How do you grip a surface that is oily on one side and charged on the other? That was the problem posed by this site, on a polymerase beta nucleotidyltransferase domain-containing protein from Candidatus Roizmanbacteria. A helix exposed phenylalanine and leucine, while a nearby strand and loops offered aspartates and backbone groups that need polar partners once water is displaced.

The target sequence: MYIGPFYFDTKEIFGKYPEVKLVYFFGSQAEGKAGPMSDYDFAIYFDEKTPKQKRFDLILKLNGILTSLFKTNQVDIVTLNDDVGSLLKYQAIKGKLIYHVEPYKMIAEPQVLNEYFDFQVFSKQHNL

The starting design, a 64-residue helical minibinder: QSMEEYRAKIRSLHNAFEDEVTDEESFVRAMAIIRAAFSDVANDLRVRGLIRAVERYFLRKLRQ

All structures were computed, and the effect of each sequence change was inferred from predictions, not measured. Each mutant was compared with its parent, the best design up to that point.

We begin on the binder's first helix, with H14M and N15Q. H14 had rested against the target's F56, and N15 had grazed its Q53. The mutant was predicted to bind far more weakly. Both new residues kept those contacts, although the binder's distant R60 lost a hydrogen bond to the backbone of target I77. The local contacts did not explain so large a drop.

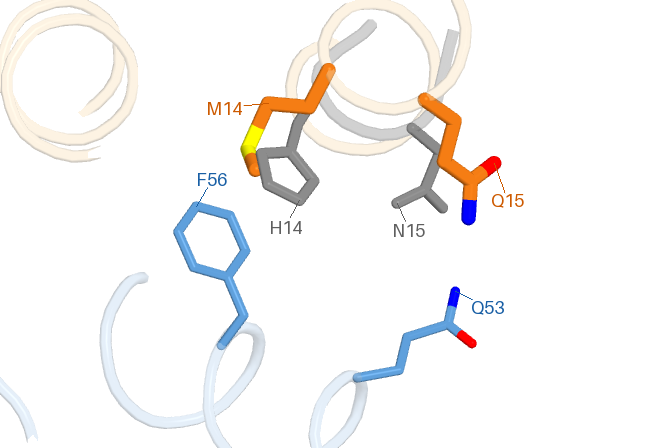
H14M and N15Q near target Q53 and F56, with old side chains in gray, new ones in orange and target residues in blue. Here and below, any dashes link polar atoms that lie close in one sampled model; the text follows the consensus of the predictions, so the two can differ.

On the third helix, R56H and R60V replaced arginines that both formed salt bridges with the target's D76. R60 had also reached the target's V78 and I77 backbone. Predicted binding was about the same, and the parent stayed. H56 still lay against D76, V60 met the target's V84, and the binder's R52 picked up a salt bridge to D76, which may have compensated.

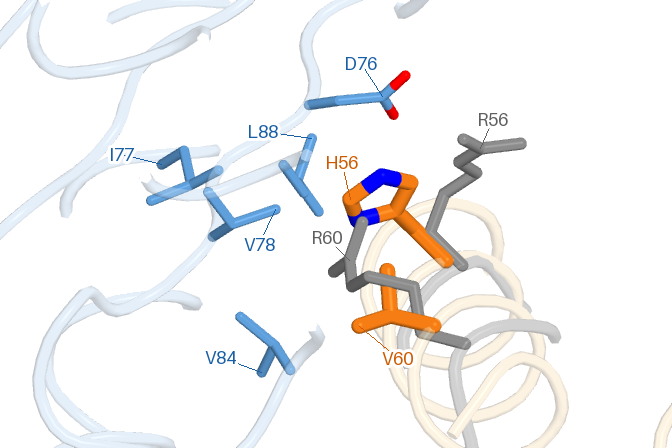
R56H and R60V near target D76, I77, V78 and V84.

Next came N15W and T22I. N15 had only brushed the target's Q53, and T22, in a loop, had no steady contact. The predicted effect was strongly negative, and the complex could not be modelled reliably. Tryptophan may have been too bulky for that edge, but the loop mutation could also have been responsible.

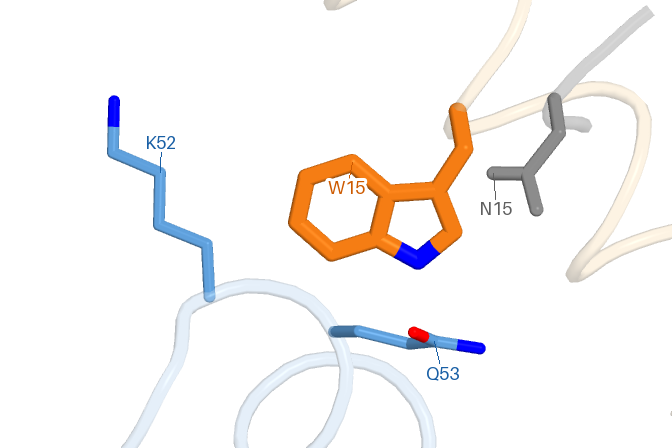
N15W near target K52 and Q53.

R52E reversed a charge on the third helix. The arginine had paired with the target's D39, lain against N73 and hydrogen-bonded to the V75 backbone. This mutant was predicted to bind much worse, with no dependable placement on the target. Glutamate cannot donate that hydrogen bond, and it probably turned attraction to D39 into repulsion.

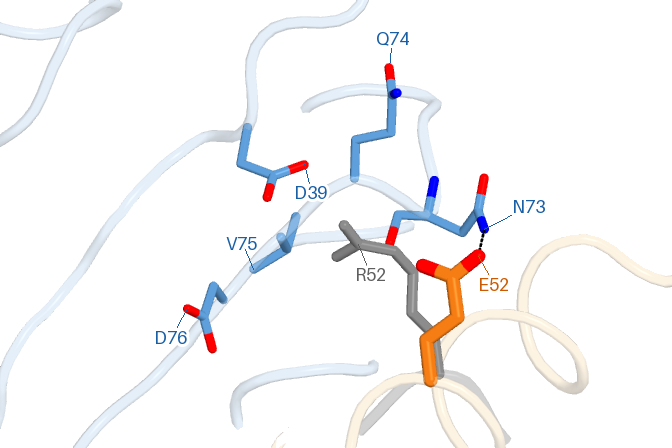
R52E near target D39, N73, V75 and D76.

H14F was paired with L45E. H14 had contacted the target's F56, while L45, on the third helix, had nestled among its T67, K71, T72 and N73. Predicted binding was far weaker, and the binder's position became uncertain. Shielding a carboxylate from water in leucine's niche would be costly, though the phenylalanine may have contributed too.

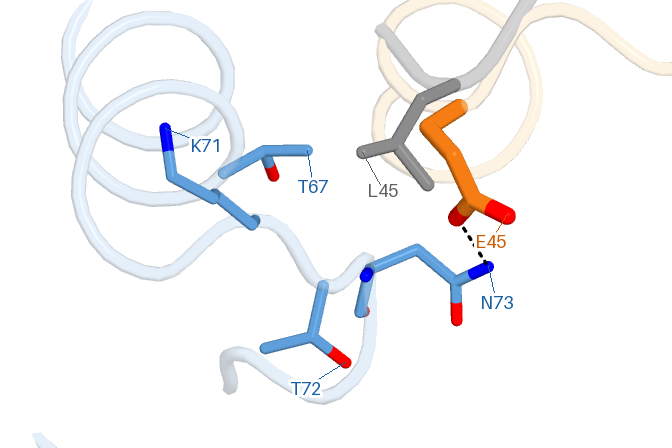
L45E near target T67, K71, T72 and N73.

At the binder's tail, R60F and Q64D replaced the arginine that reached target D76, I77 and V78, and the glutamine that hydrogen-bonded to the backbone of target D83. The predicted effect was strongly negative, with no trustworthy complex. Removing a positive charge while adding a negative one plausibly suited this acidic region poorly.

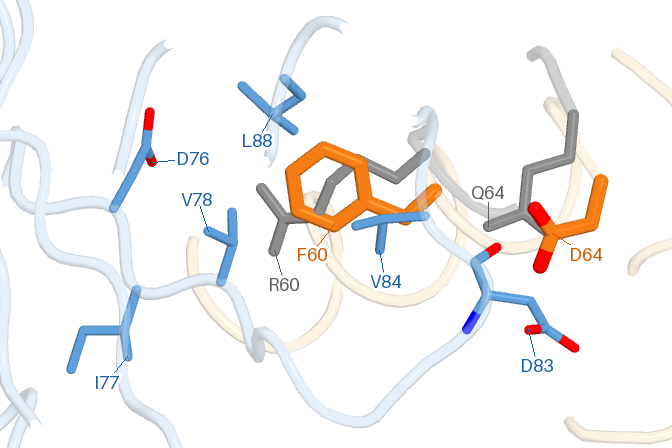
R60F and Q64D near target D76, V78 and D83.

R60Y and Q64H altered the same anchors to the target's strand and D83 loop. The mutant was predicted to bind much more weakly, and its arrangement was unresolved. No acid had been added, so perhaps a ring fitted badly at 60, or the glutamine was missed.

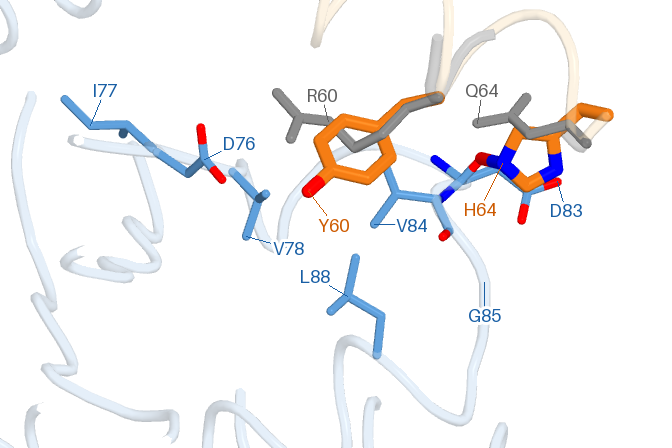
R60Y and Q64H near target D76, V78, D83 and V84.

N15D changed only the asparagine that skimmed the target's Q53. The predicted effect was negligible, and the parent was retained. The aspartate made no steady contact, suggesting that this position needed none, although larger residues there might still interfere.

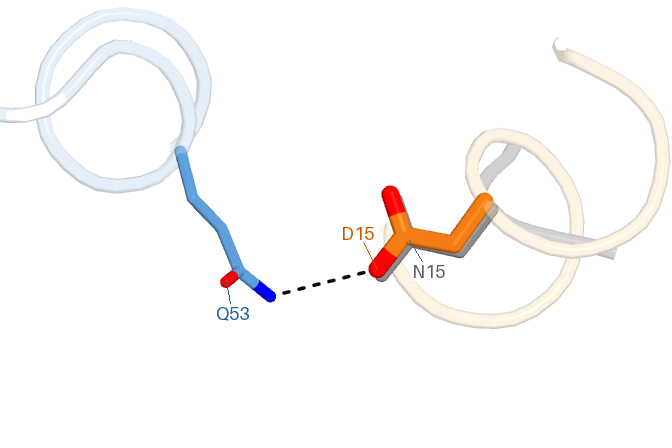
N15D near target Q53.

In I10M with R60I, the first helix gave up an isoleucine lying on the target's L60, and the third gave up its arginine beside target D76 and V78. The pair was predicted to bind far worse, and no reliable complex emerged. Since the similar valine had been tolerated at 60, suspicion fell partly on methionine, but that earlier mutant also carried R56H.

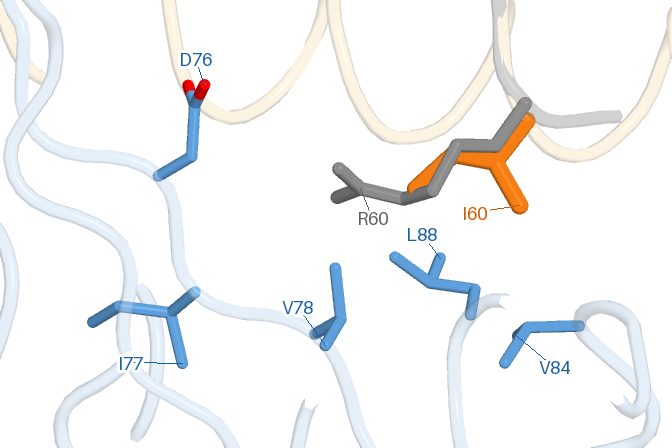
R60I near target D76, I77, V78 and V84.

R48I and L50A both lay on the third helix, where R48 had grazed the target's N73 and L50 had sat against its L60. Binding was predicted to be much weaker. I48 settled against N73, but A50 hardly reached L60 or N63. The binder's R56 gained a salt bridge to target D39, while its R60 lost the backbone hydrogen bond. Shrinking the leucine probably left a hydrophobic gap, though it was not tested alone.

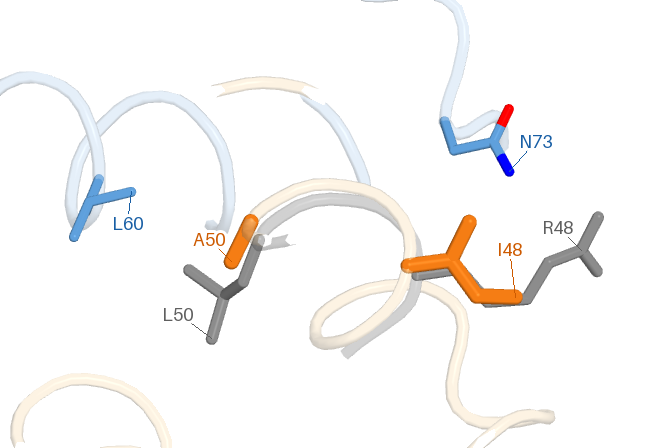
R48I and L50A near target N73 and L60.

A53V enlarged a third-helix alanine that had scarcely touched the target's L60 and N63. The mutant was predicted to bind more tightly and became the parent. Valine fitted against the target's F56, L60 and N63, and the binder's R11 now met F56 too. The added methyl groups apparently filled spare room on the oily patch. The hydrogen bond from binder R60 to target I77 vanished here as well, so its loss alone was unlikely to explain the earlier drops.

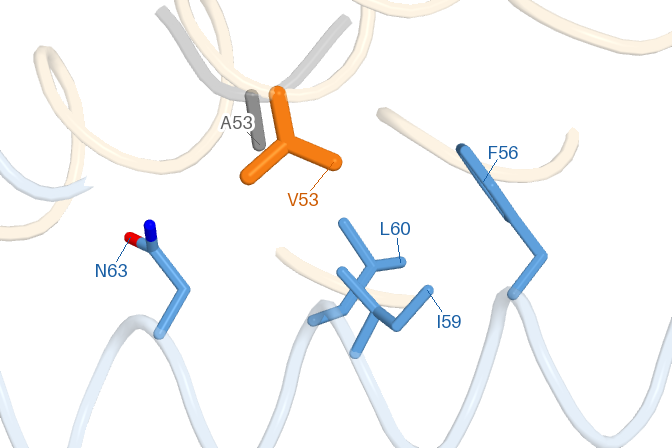
A53V near target F56, I59, L60 and N63.

With V53 in place came R46T and G49S, on the same helix. R46 had brushed the target's T67 and S68, and G49 its N63 and N73. The predicted effect was negative. T46 made no steady contact, yet S49 hydrogen-bonded to N63 and T67 and pressed against T67 and N73, while the binder's R56 paired with target D39. The new bonds may not have repaid crowding at 49 or the loss of R46.

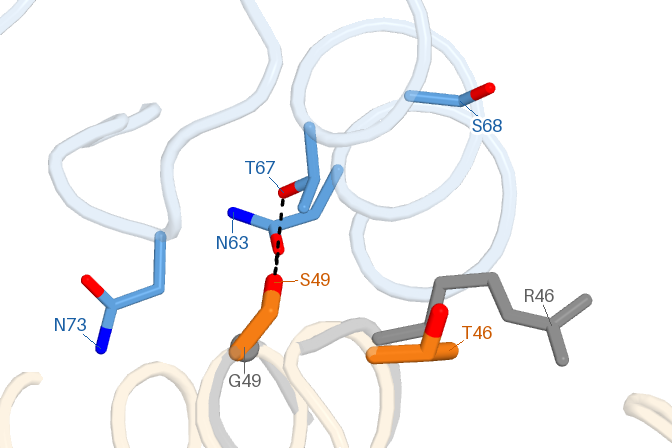
R46T and G49S near target N63, T67, S68 and N73.

G49I changed just that glycine, which lay close to the target's N63 and N73. It was predicted to bind far worse, and the binder found no convincing position. Together with the serine result, this suggested that the helix approached too closely there to accommodate a side chain comfortably.

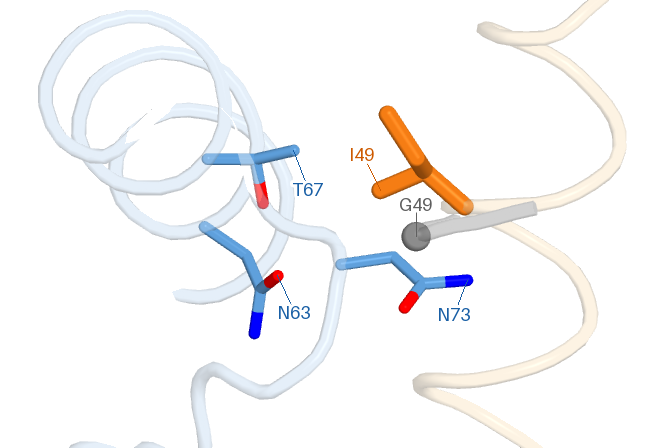
G49I near target N63, T67 and N73.

H14L swapped out the histidine resting on the target's F56. Weaker binding was predicted, although leucine kept the contact. Methionine and phenylalanine had also appeared in poorer mutants, so histidine's compact, polar ring may have suited this spot better than a greasy side chain.

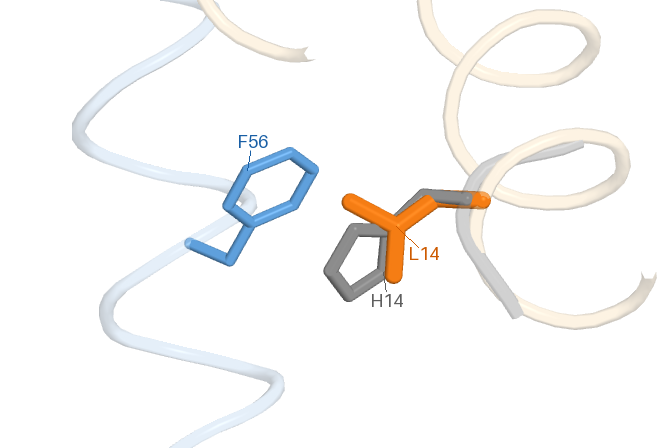
H14L beside target F56.

R48M and L50F revisited the binder residues that skimmed target N73 and covered target L60. Predicted binding was essentially unchanged, so the parent stayed. M48 lay against N73, and F50 kept L60 covered. The binder's R46 gained contacts with target G64 and T67, and its V53 with I59, while its L45 left T67. Position 50 seemed to accept either large hydrophobic residue.

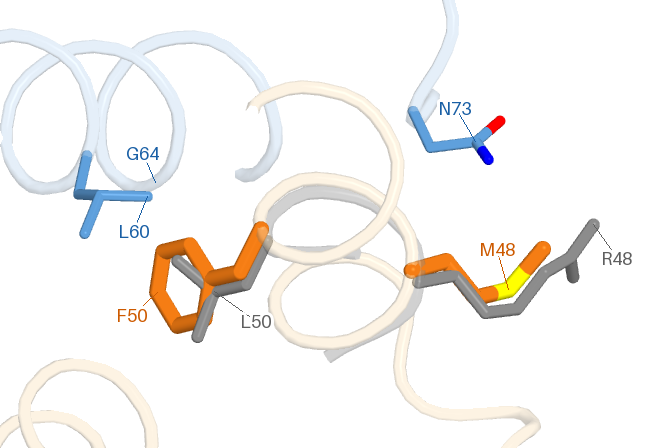
R48M and L50F near target L60, G64 and N73.

R7V and L45P replaced a first-helix arginine lying along the target's L60 and K61, and the leucine tucked between its T67 and the K71 to N73 loop. The mutant was predicted to bind far more weakly, with no credible complex. Valine lacks arginine's reach and proline can distort a helix, so either could have done the damage.

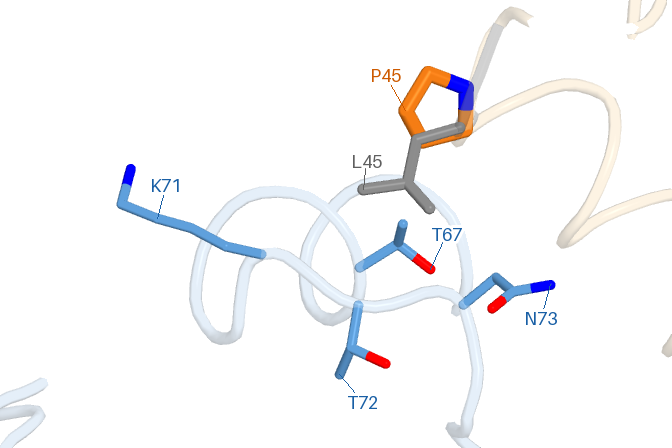
L45P near target T67, K71, T72 and N73.

E25A and Y57A trimmed a second-helix glutamate with no steady target contact and a third-helix tyrosine that leaned on the target's F56. This mutant was predicted to bind better and became the parent. Neither alanine made steady contact, so no new interaction explained the gain. Removing the ring may have eased crowding near V53, or removing the charge may have helped against an acidic site, but the two were never separated.

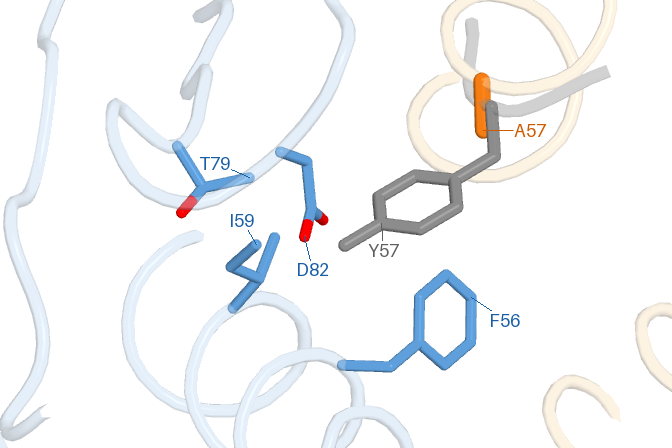
Y57A near target F56, I59, T79 and D82.

That mutant was the overall best. Carrying E25A, A53V and Y57A, it gave a confidently modelled interface and was predicted to bind far more tightly than the starting design.

Its sequence: QSMEEYRAKIRSLHNAFEDEVTDEASFVRAMAIIRAAFSDVANDLRVRGLIRVVERAFLRKLRQ

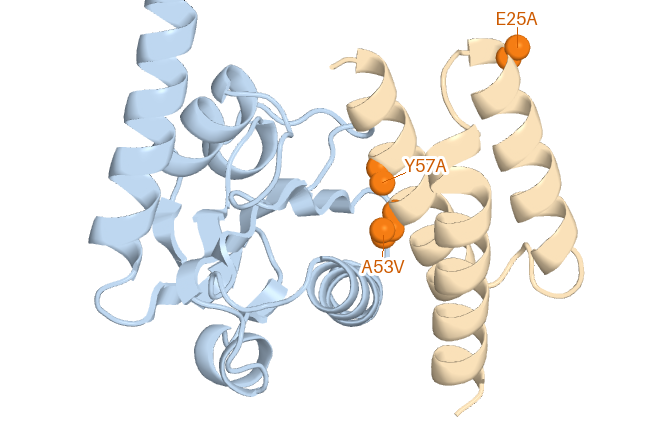
The final complex, with the target pale blue, the binder pale orange and side chains that differ from the start as orange spheres.

So what did this target want? Over its F56 and L60, the predictions favored fitted hydrophobic packing from the binder: valine at 53, leucine or phenylalanine at 50, and histidine rather than leucine at 14. R7, I10 and R11 completed that face, with R11 pairing with target D57. The binder's L45 filled the niche by the target's loop, and the tyrosine at 57 proved dispensable, at least alongside E25A.

On the acidic side, the predictions favored the binder's arginine at 52, facing target D39 and the V75 backbone. Its R56 and R60 paired with target D76, though they could be exchanged together for histidine and valine, and its Q64 held the D83 backbone. The clearest things to avoid were a negative charge at binder position 52 and bulk in place of glycine 49. Paired mutations also cast doubt on alanine at 50, glutamate or proline at 45, and rings at 60.